A glutamate on a helix stands out at this site, reached by side chains from both halves of the starting antibody Fv. The target is the molybdopterin converting factor small subunit from Nevskiaceae. Every structure and binding effect described here is a prediction, with no measurement behind it.

Target sequence: MKITFAFYGGLTRRCQEDPLTLNLPDDAATLGDAIAVLGERFPDAAEALGRAACAVGDQIMSRRNSALEDGMTVALLPPVAGG

Starting design: VH: EVQLQQSGPELVKPGASVKMSCKASGYTSDDVSIHWVKQKPGQGLEWIGYIFLSDGVSKYNEKFKGKATLTSDKSSSTAYMELSSLTSEDSAVYYCARLLSFYYWGQGTLVTVSA VL: DIVMTQSPATLSVTPGDRVSLSCRASQSIDDTLHWYRQKSHESPRLLIKYATNLESGIPSRFSGSGSGSDFTLSINSVEPEDVGVYYCQNRGPATTTFGSGTKLEIK

Predicted starting complex, target first:
Amino acid sequence: MKITFAFYGGLTRRCQEDPLTLNLPDDAATLGDAIAVLGERFPDAAEALGRAACAVGDQIMSRRNSALEDGMTVALLPPVAGG
Amino acid sequence: EVQLQQSGPELVKPGASVKMSCKASGYTSDDVSIHWVKQKPGQGLEWIGYIFLSDGVSKYNEKFKGKATLTSDKSSSTAYMELSSLTSEDSAVYYCARLLSFYYWGQGTLVTVSA
Amino acid sequence: DIVMTQSPATLSVTPGDRVSLSCRASQSIDDTLHWYRQKSHESPRLLIKYATNLESGIPSRFSGSGSGSDFTLSINSVEPEDVGVYYCQNRGPATTTFGSGTKLEIK
């Protein structure tokens, strides 16, 4: 399956590709799986990726076990500072 | 459908090096890393590191820096691991795997280091 | 580095028993914990990902619970084919570590 990631804020510079499309096996269909692959690909961004908010369309995907579907675009947004 | 086929067992002498392979089949392209795991006889699993077949990006467990070297050949969909300066502590089964939710493991490569 | 501690080291049971295997992380890892079973002379097999998500094809008698630093694999009614060594794994964004394993055997 193909999943496209759009990076926002500081993530754009850390990941060096925007948008980035990953070609994942069909049985690797969770948000957490995709984030782990991104962190392995961009080790300097791994901590920020682990904390990023994730959205598909106008819906926030908060659970790492959330299913992904072929052709999804996932927005990755840095966490709000000062919290 | 994805299969990881590892090279056959190795019997080697202390001080030598050994290079083993892990060939991925069932995909024409993927952006998933290949991980390597050590298991000494009767012991647990120990993570060595990973490499991407696509571009060779890799990371090592600090314990294995200087012992293991990971390389890849994108055209053959094959990852390689070389172990250097072998000692009896390196006698183990070595697995390649696509860890996490990808659950594919190679069958293991037995390395026996014997004088 | 994050250390994954499993207990007990060995668990001897009778078929039909309800069992629980413990895995403790030295630091909080949220839910990036996965469970594997390794049968004798076989490669490990993924059972549960993200602490609680049962993999397709794994019997429903298996379940996982926990978050943060304390995790449990439960088998509601052990069957003879459940014999093997069970490993937990933390796969964080920067590191991957396995626990020491729990050997499950039938007495």
């Amino acid at each position: 399956m193909k999943i496209t990631f759009a990076f926002y804020g500081g993530l754009t510079r850390r990941c060096q590709e925007d948008p980035l499309t990953l070609n994942l096996p069909d049985d690797a269909a969770t948000l957490g799986d995709a984030i782990a692959v991104l962190g392995e690909r961009f080790p300097d961004a791994a901590e920020a990726l682990g904390r990023a908010a994730c959205a598909v369309g106008d819906q926030i995907m908060s659970r790492r076990n959330s299913a992904l579907e072929d052709g999804m675009t996932v927005a990755l947004l840095p966490p709000v500072a000062g919290g | 459908e994805v299969q990881l086929q590892q090279s056959g067992p190795e019997l080697v002498k202390p001080g030598a090096s050994v290079k083993m392979s892990c060939k991925a089949s069932g995909y024409t392209s993927d952006d998933v890393s290949i991980h390597w795991v050590k298991q000494k006889p009767g012991q647990g699993l120990e993570w060595i590191g990973y490499i991407f077949l696509s571009d060779g990006v890799s990371k090592y467990n600090e314990k294995f820096k200087g012992k293991a070297t990971l390389t890849s050949d994108k055209s053959s969909s094959t990852a390689y691991m070389e172990l250097s300066s072998l000692t009896s502590e390196d006698s183990a089964v070595y697995y390649c795997a696509r860890l996490l939710s990808f659950y594919y493991w190679g069958q293991g490569t037995l390395v026996t280091v014997s004088a | 580095d994050i250390v994954m501690t499993q207990s007990p080291a060995t668990l001897s049971v009778t078929p039909g028993d309800r069992v629980s295997l413990s895995c403790r992380a030295s630091q909080s890892i949220d839910d990036t914990l996965h469970w594997y079973r390794q049968k004798s002379h076989e490669s490990p097999r993924l059972l549960i990902k993200y602490a609680t998500n049962l993999e397709s094809g794994i019997p429903s008698r298996f379940s996982g619970s926990g978050s943060g630093s304390d995790f449990t694999l439960s088998i509601n009614s052990v069957e003879p084919e459940d014999v093997g060594v069970y490993y937990c794994q933390n796969r964080g964004p920067a590191t991957t570590t396995f626990g020491s394993g729990t050997k499950l055997e039938i007495k």

Numbering is sequential along each chain. Binder residues are marked HC (heavy chain) or LC (light chain), and unmarked residues belong to the target. The glutamate, E40, takes hydrogen bonds from HC S33 and HC H35 and forms a salt bridge with LC R91. CDR-H3 meets D33 earlier in the same helix, CDR-H1 lies along L22, N23 and P25, and CDR-L2 reaches R64 and N65.

The first variant is HC K59N + LC P93V. The CDR-H2 lysine has no lasting target contact, and the CDR-L3 proline rests on A46. The pair is favored by the calculation and becomes the current lead. LC V93 stays against A46, HC N59 grazes P43, and HC L100 gains A28. Closer nonpolar contact may help, but the credit cannot be divided between the mutations.

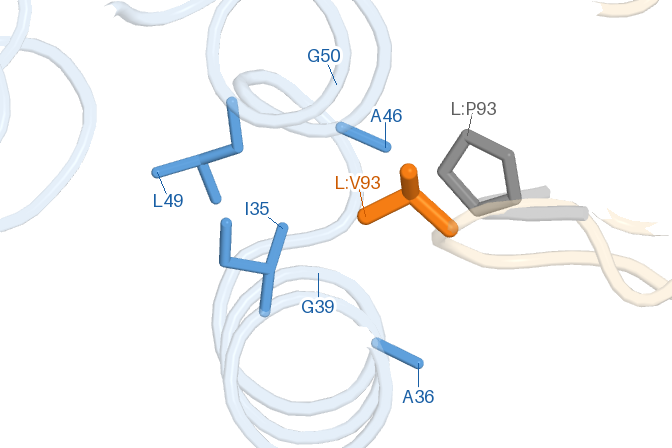
LC P93V near I35, G39 and A46, with the old side chain gray, the new one orange and target residues blue. The close-ups each come from a single predicted structure, whose polar contacts are dashed; the discussion ignores those that don't recur across predictions.

In HC S29A + LC Y50H, the CDR-H1 serine only brushes N23, while the CDR-L2 tyrosine hydrogen-bonds to G32 and D33 and leans on R64. Predicted binding is unchanged. HC A29 bonds to N23 through its backbone and LC H50 bonds to T30 and D33, but the salt bridge from LC K49 to D33 is lost. The polar contacts seem to trade evenly.

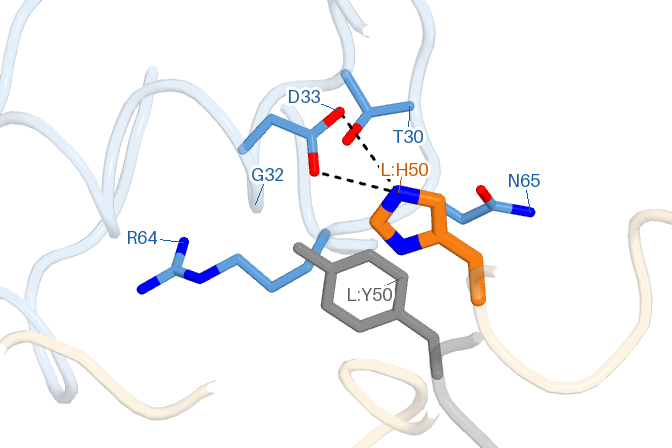
LC Y50H with T30, G32, D33, R64 and N65.

HC D31W + LC R91N replaces a CDR-H1 aspartate that touches L22 and bonds to the N23 backbone, along with the arginine paired with E40. The calculation finds little difference. The tryptophan spreads over L22, V37 and R41, while LC N91 makes no steady contact. Added surface may offset the lost salt bridge.

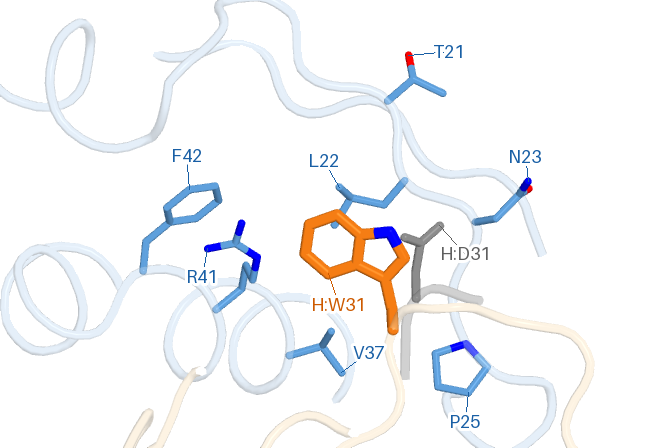
HC D31W beside L22, N23, V37 and R41.

HC Y50I + HC L100A alters the CDR-H2 tyrosine that lies against E40 and bonds to its backbone, and the CDR-H3 leucine touching P25, A28, A29 and D33. This variant is strongly disfavored. HC I50 still touches E40 but cannot supply the hydrogen bond, and HC A100 reaches only D33. HC S33 also loses its bond to E40. Loosening both areas together probably explains the large drop.

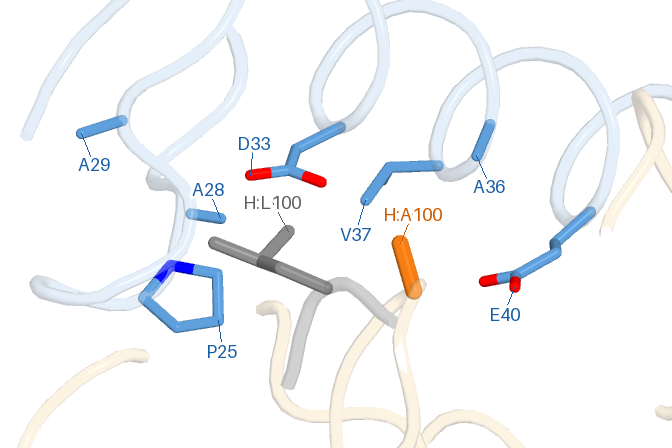
HC L100A with P25, A28, A29 and D33.

HC D31T + LC T32V changes the aspartate beside L22 and N23, plus a CDR-L1 threonine with no stable contact. The result is computed to be neutral. HC T31 preserves the bond to the N23 backbone, and LC V32 meets R64. A hydroxyl apparently serves here about as well as a carboxylate.

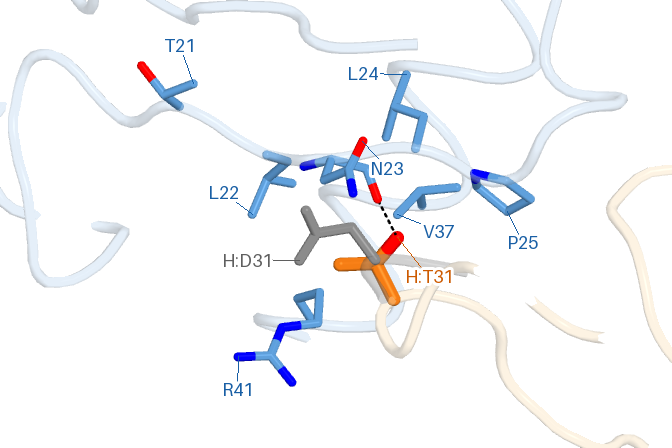
HC D31T near L22, N23 and P25.

HC S29F + HC D31T changes both CDR-H1 residues that border N23, the serine touching it only faintly. By the score, the variant is level with the current lead. The threonine again bonds to the N23 backbone, while the phenylalanine finds no steady partner, so its bulk seems to add nothing.

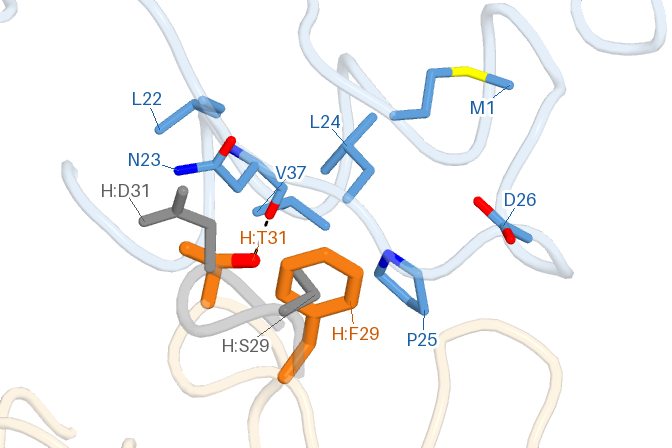
HC D31T and HC S29F near L22, N23, L24 and P25.

HC L99M swaps a CDR-H3 leucine that has no consistent contact with the target. Predicted binding holds steady. The methionine reaches V37, but HC L100 loses P25 and small LC contacts lapse, which may cancel the gain.

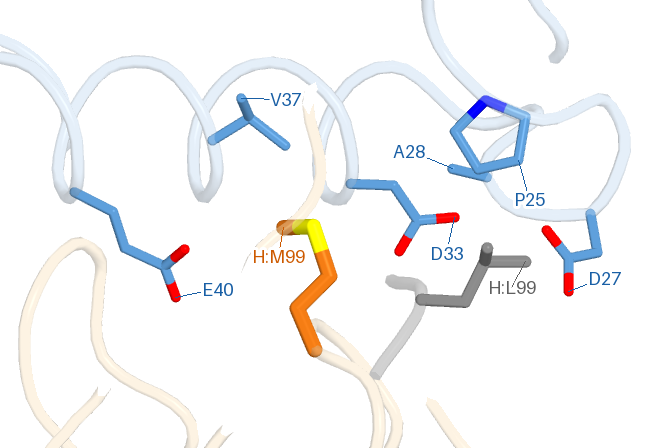
HC L99M with P25, A28, D33 and V37.

HC L100V shortens the neighboring leucine, which spans P25, A28, A29 and D33. This mutation is computed to be favorable and joins the current lead. The valine sits against D33 and A36, and HC L99 now touches A28. A compact, branched hydrophobic side chain probably seats better against the helix, despite reaching less of the preceding loop.

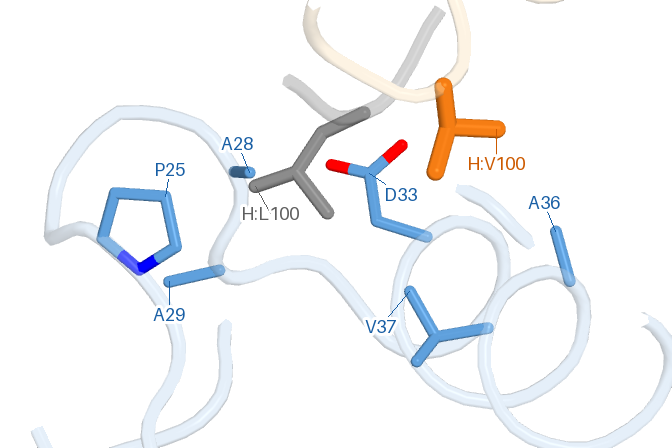
HC L100V with P25, A28, D33 and A36.

HC S33T adds a methyl group to the CDR-H1 serine that hydrogen-bonds to E40. The calculation has no clear preference. The threonine keeps the bond and also presses against E40, suggesting that the hydroxyl does the useful work and the methyl is merely tolerated.

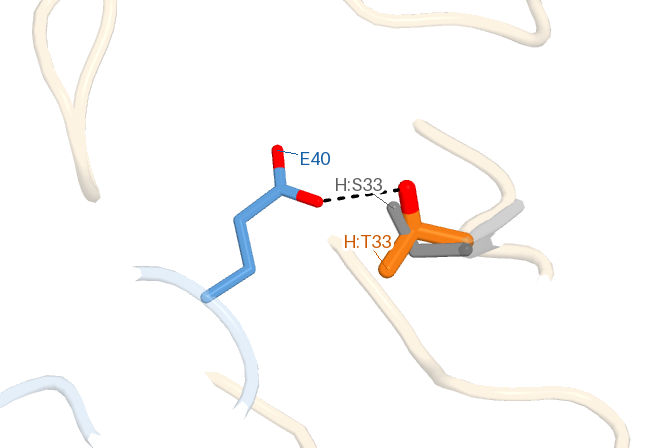
HC S33T next to E40.

HC V100K puts a positive charge in place of the valine lying against D33 and A36. Predicted binding is reduced. The lysine touches A36 but does not pair with D33, and LC K49 loses its own salt bridge to that aspartate. A long, charged side chain likely fits poorly in a spot suited to a short, nonpolar one.

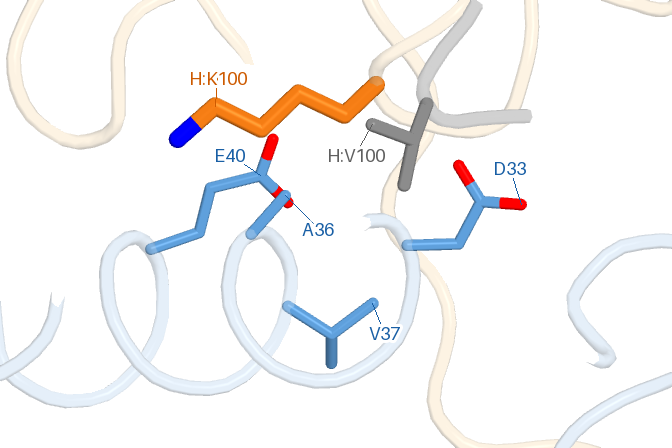
HC V100K with D33, A36, V37 and E40.

LC V93P restores the original proline where valine now touches I35, G39 and A46. The reversion is computed to make little difference, although proline retains only A46. The valine's wider contact therefore counts for little in this background, which cautions against crediting it with the first variant's gain.

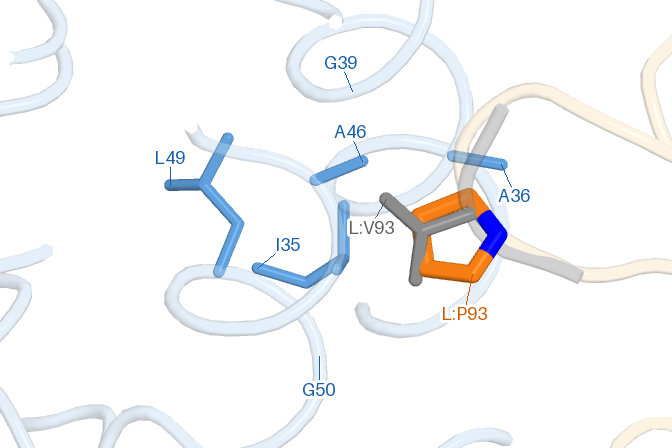
LC V93P with I35, G39 and A46.

HC S29N + HC Y50R replaces the serine at the edge of N23 and the tyrosine bonded to the E40 backbone. It is inferior by the score. HC N29 makes a backbone bond to N23, and HC R50 forms a salt bridge with E40 but gives up the bond to its backbone. Both variants lacking this tyrosine lose that bond and fare worse, which points to its value, though each carries another mutation.

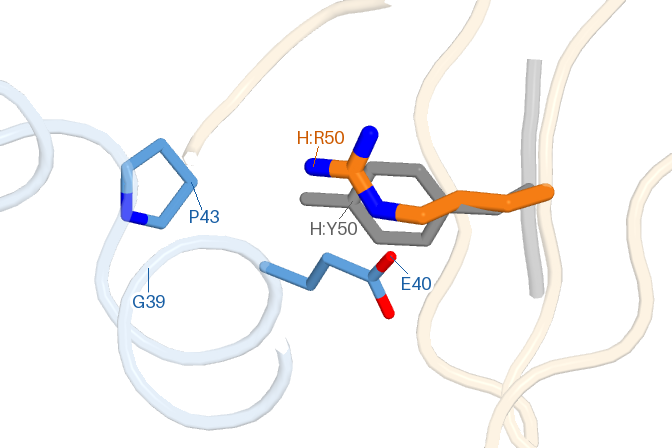
HC Y50R with G39, E40 and P43.

HC S29L changes only the serine that skims N23. Predicted binding stays about the same. The leucine hardly reaches N23 either, so this position appears too peripheral for its side chain to matter much.

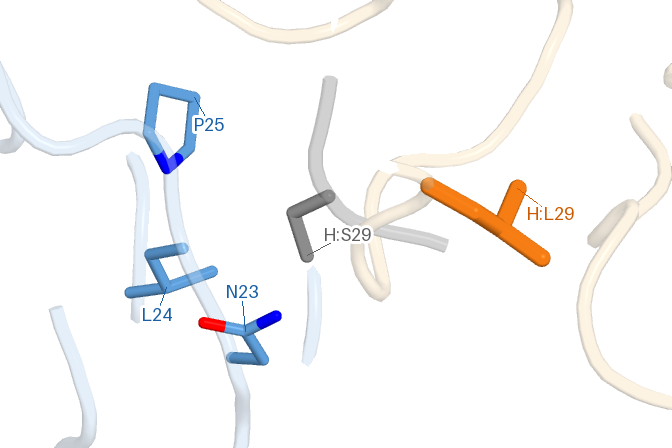
HC S29L near N23, L24 and P25.

HC F52R + HC Y104I removes a CDR-H2 phenylalanine resting on V37, E40 and R41, and a CDR-H3 tyrosine that hydrogen-bonds to D27. Predicted binding is improved, and both mutations enter the current lead. HC R52 lies against R41 despite their like charges, HC I104 has no steady contact, and HC D55 loses its salt bridge to R41. These changes do not explain the gain. A shift in fit may, since HC V57 and HC N59 now meet P43 and the HC S101 backbone bonds to D33.

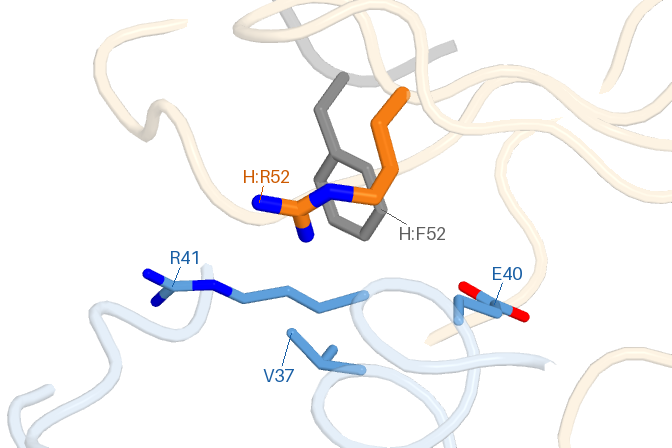
HC F52R with V37, E40 and R41.

HC D31P + HC R52N exchanges the aspartate at L22 and N23 and the arginine alongside R41. The calculation neither favors nor disfavors the pair. The proline just grazes V37, the asparagine has no lasting contact, and LC D31 gains a bond to the N65 backbone. Neither replaced side chain seems essential, though relief of charge repulsion could be masking a loss.

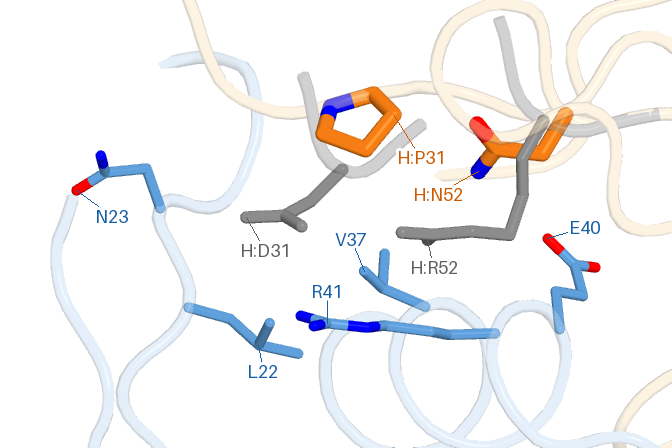
HC D31P and HC R52N with L22, N23, V37 and R41.

HC S101D + LC K49E introduces acids in CDR-H3 and the LC framework. The serine bonds to D26 and the A28 backbone, and through its own backbone to D33, while the lysine now only skims D33. The variant is computed to be unfavorable. HC D101 touches P25 and D26 without those hydrogen bonds, and LC E49 sits close to D33. Lost bonds and repulsion from this acidic patch are likely causes, though neither mutation is tested alone.

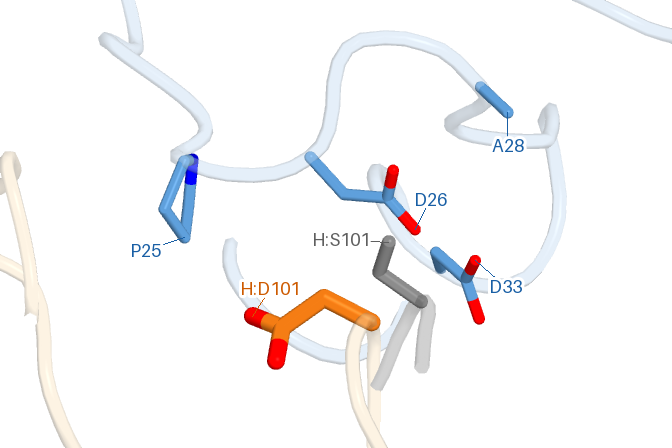
HC S101D with P25, D26, A28 and D33.

The best design overall carries HC F52R + HC K59N + HC L100V + HC Y104I + LC P93V. Its predicted binding is greatly improved over the start, and its interface is modelled with confidence.

Final design: VH: EVQLQQSGPELVKPGASVKMSCKASGYTSDDVSIHWVKQKPGQGLEWIGYIRLSDGVSNYNEKFKGKATLTSDKSSSTAYMELSSLTSEDSAVYYCARLVSFYIWGQGTLVTVSA VL: DIVMTQSPATLSVTPGDRVSLSCRASQSIDDTLHWYRQKSHESPRLLIKYATNLESGIPSRFSGSGSGSDFTLSINSVEPEDVGVYYCQNRGVATTTFGSGTKLEIK

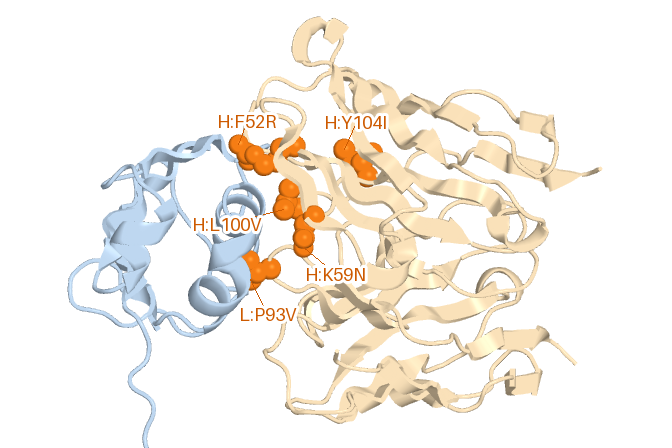
The whole final complex, with the target pale blue, the binder pale orange and side chains that differ from the start as orange spheres.

Against this target, the predictions favor surrounding E40 with hydrogen-bond donors: serine or threonine at HC 33, histidine at HC 35, and tyrosine at HC 50 to reach its backbone. LC R91 adds a salt bridge, although its loss is tolerated alongside HC D31W. The clearest single preference is for a compact hydrophobic residue at HC 100, against D33, where valine outranks leucine and lysine falls behind valine. Beside it, a small neutral donor such as HC S101 suits the loop around D26 and A28.

At the edges, HC V57, HC N59 and LC V93 cover the surface around P43 and A46, and LC Y50 meets T30, R64 and N65. HC 29 and HC 31 accept varied side chains, and HC 52 need not be aromatic. The calculations argue against placing acids near D26 and D33, putting lysine at HC 100, or trimming HC Y50 and HC 100 together. A new salt bridge to E40 is not predicted to be enough reason to give up that tyrosine.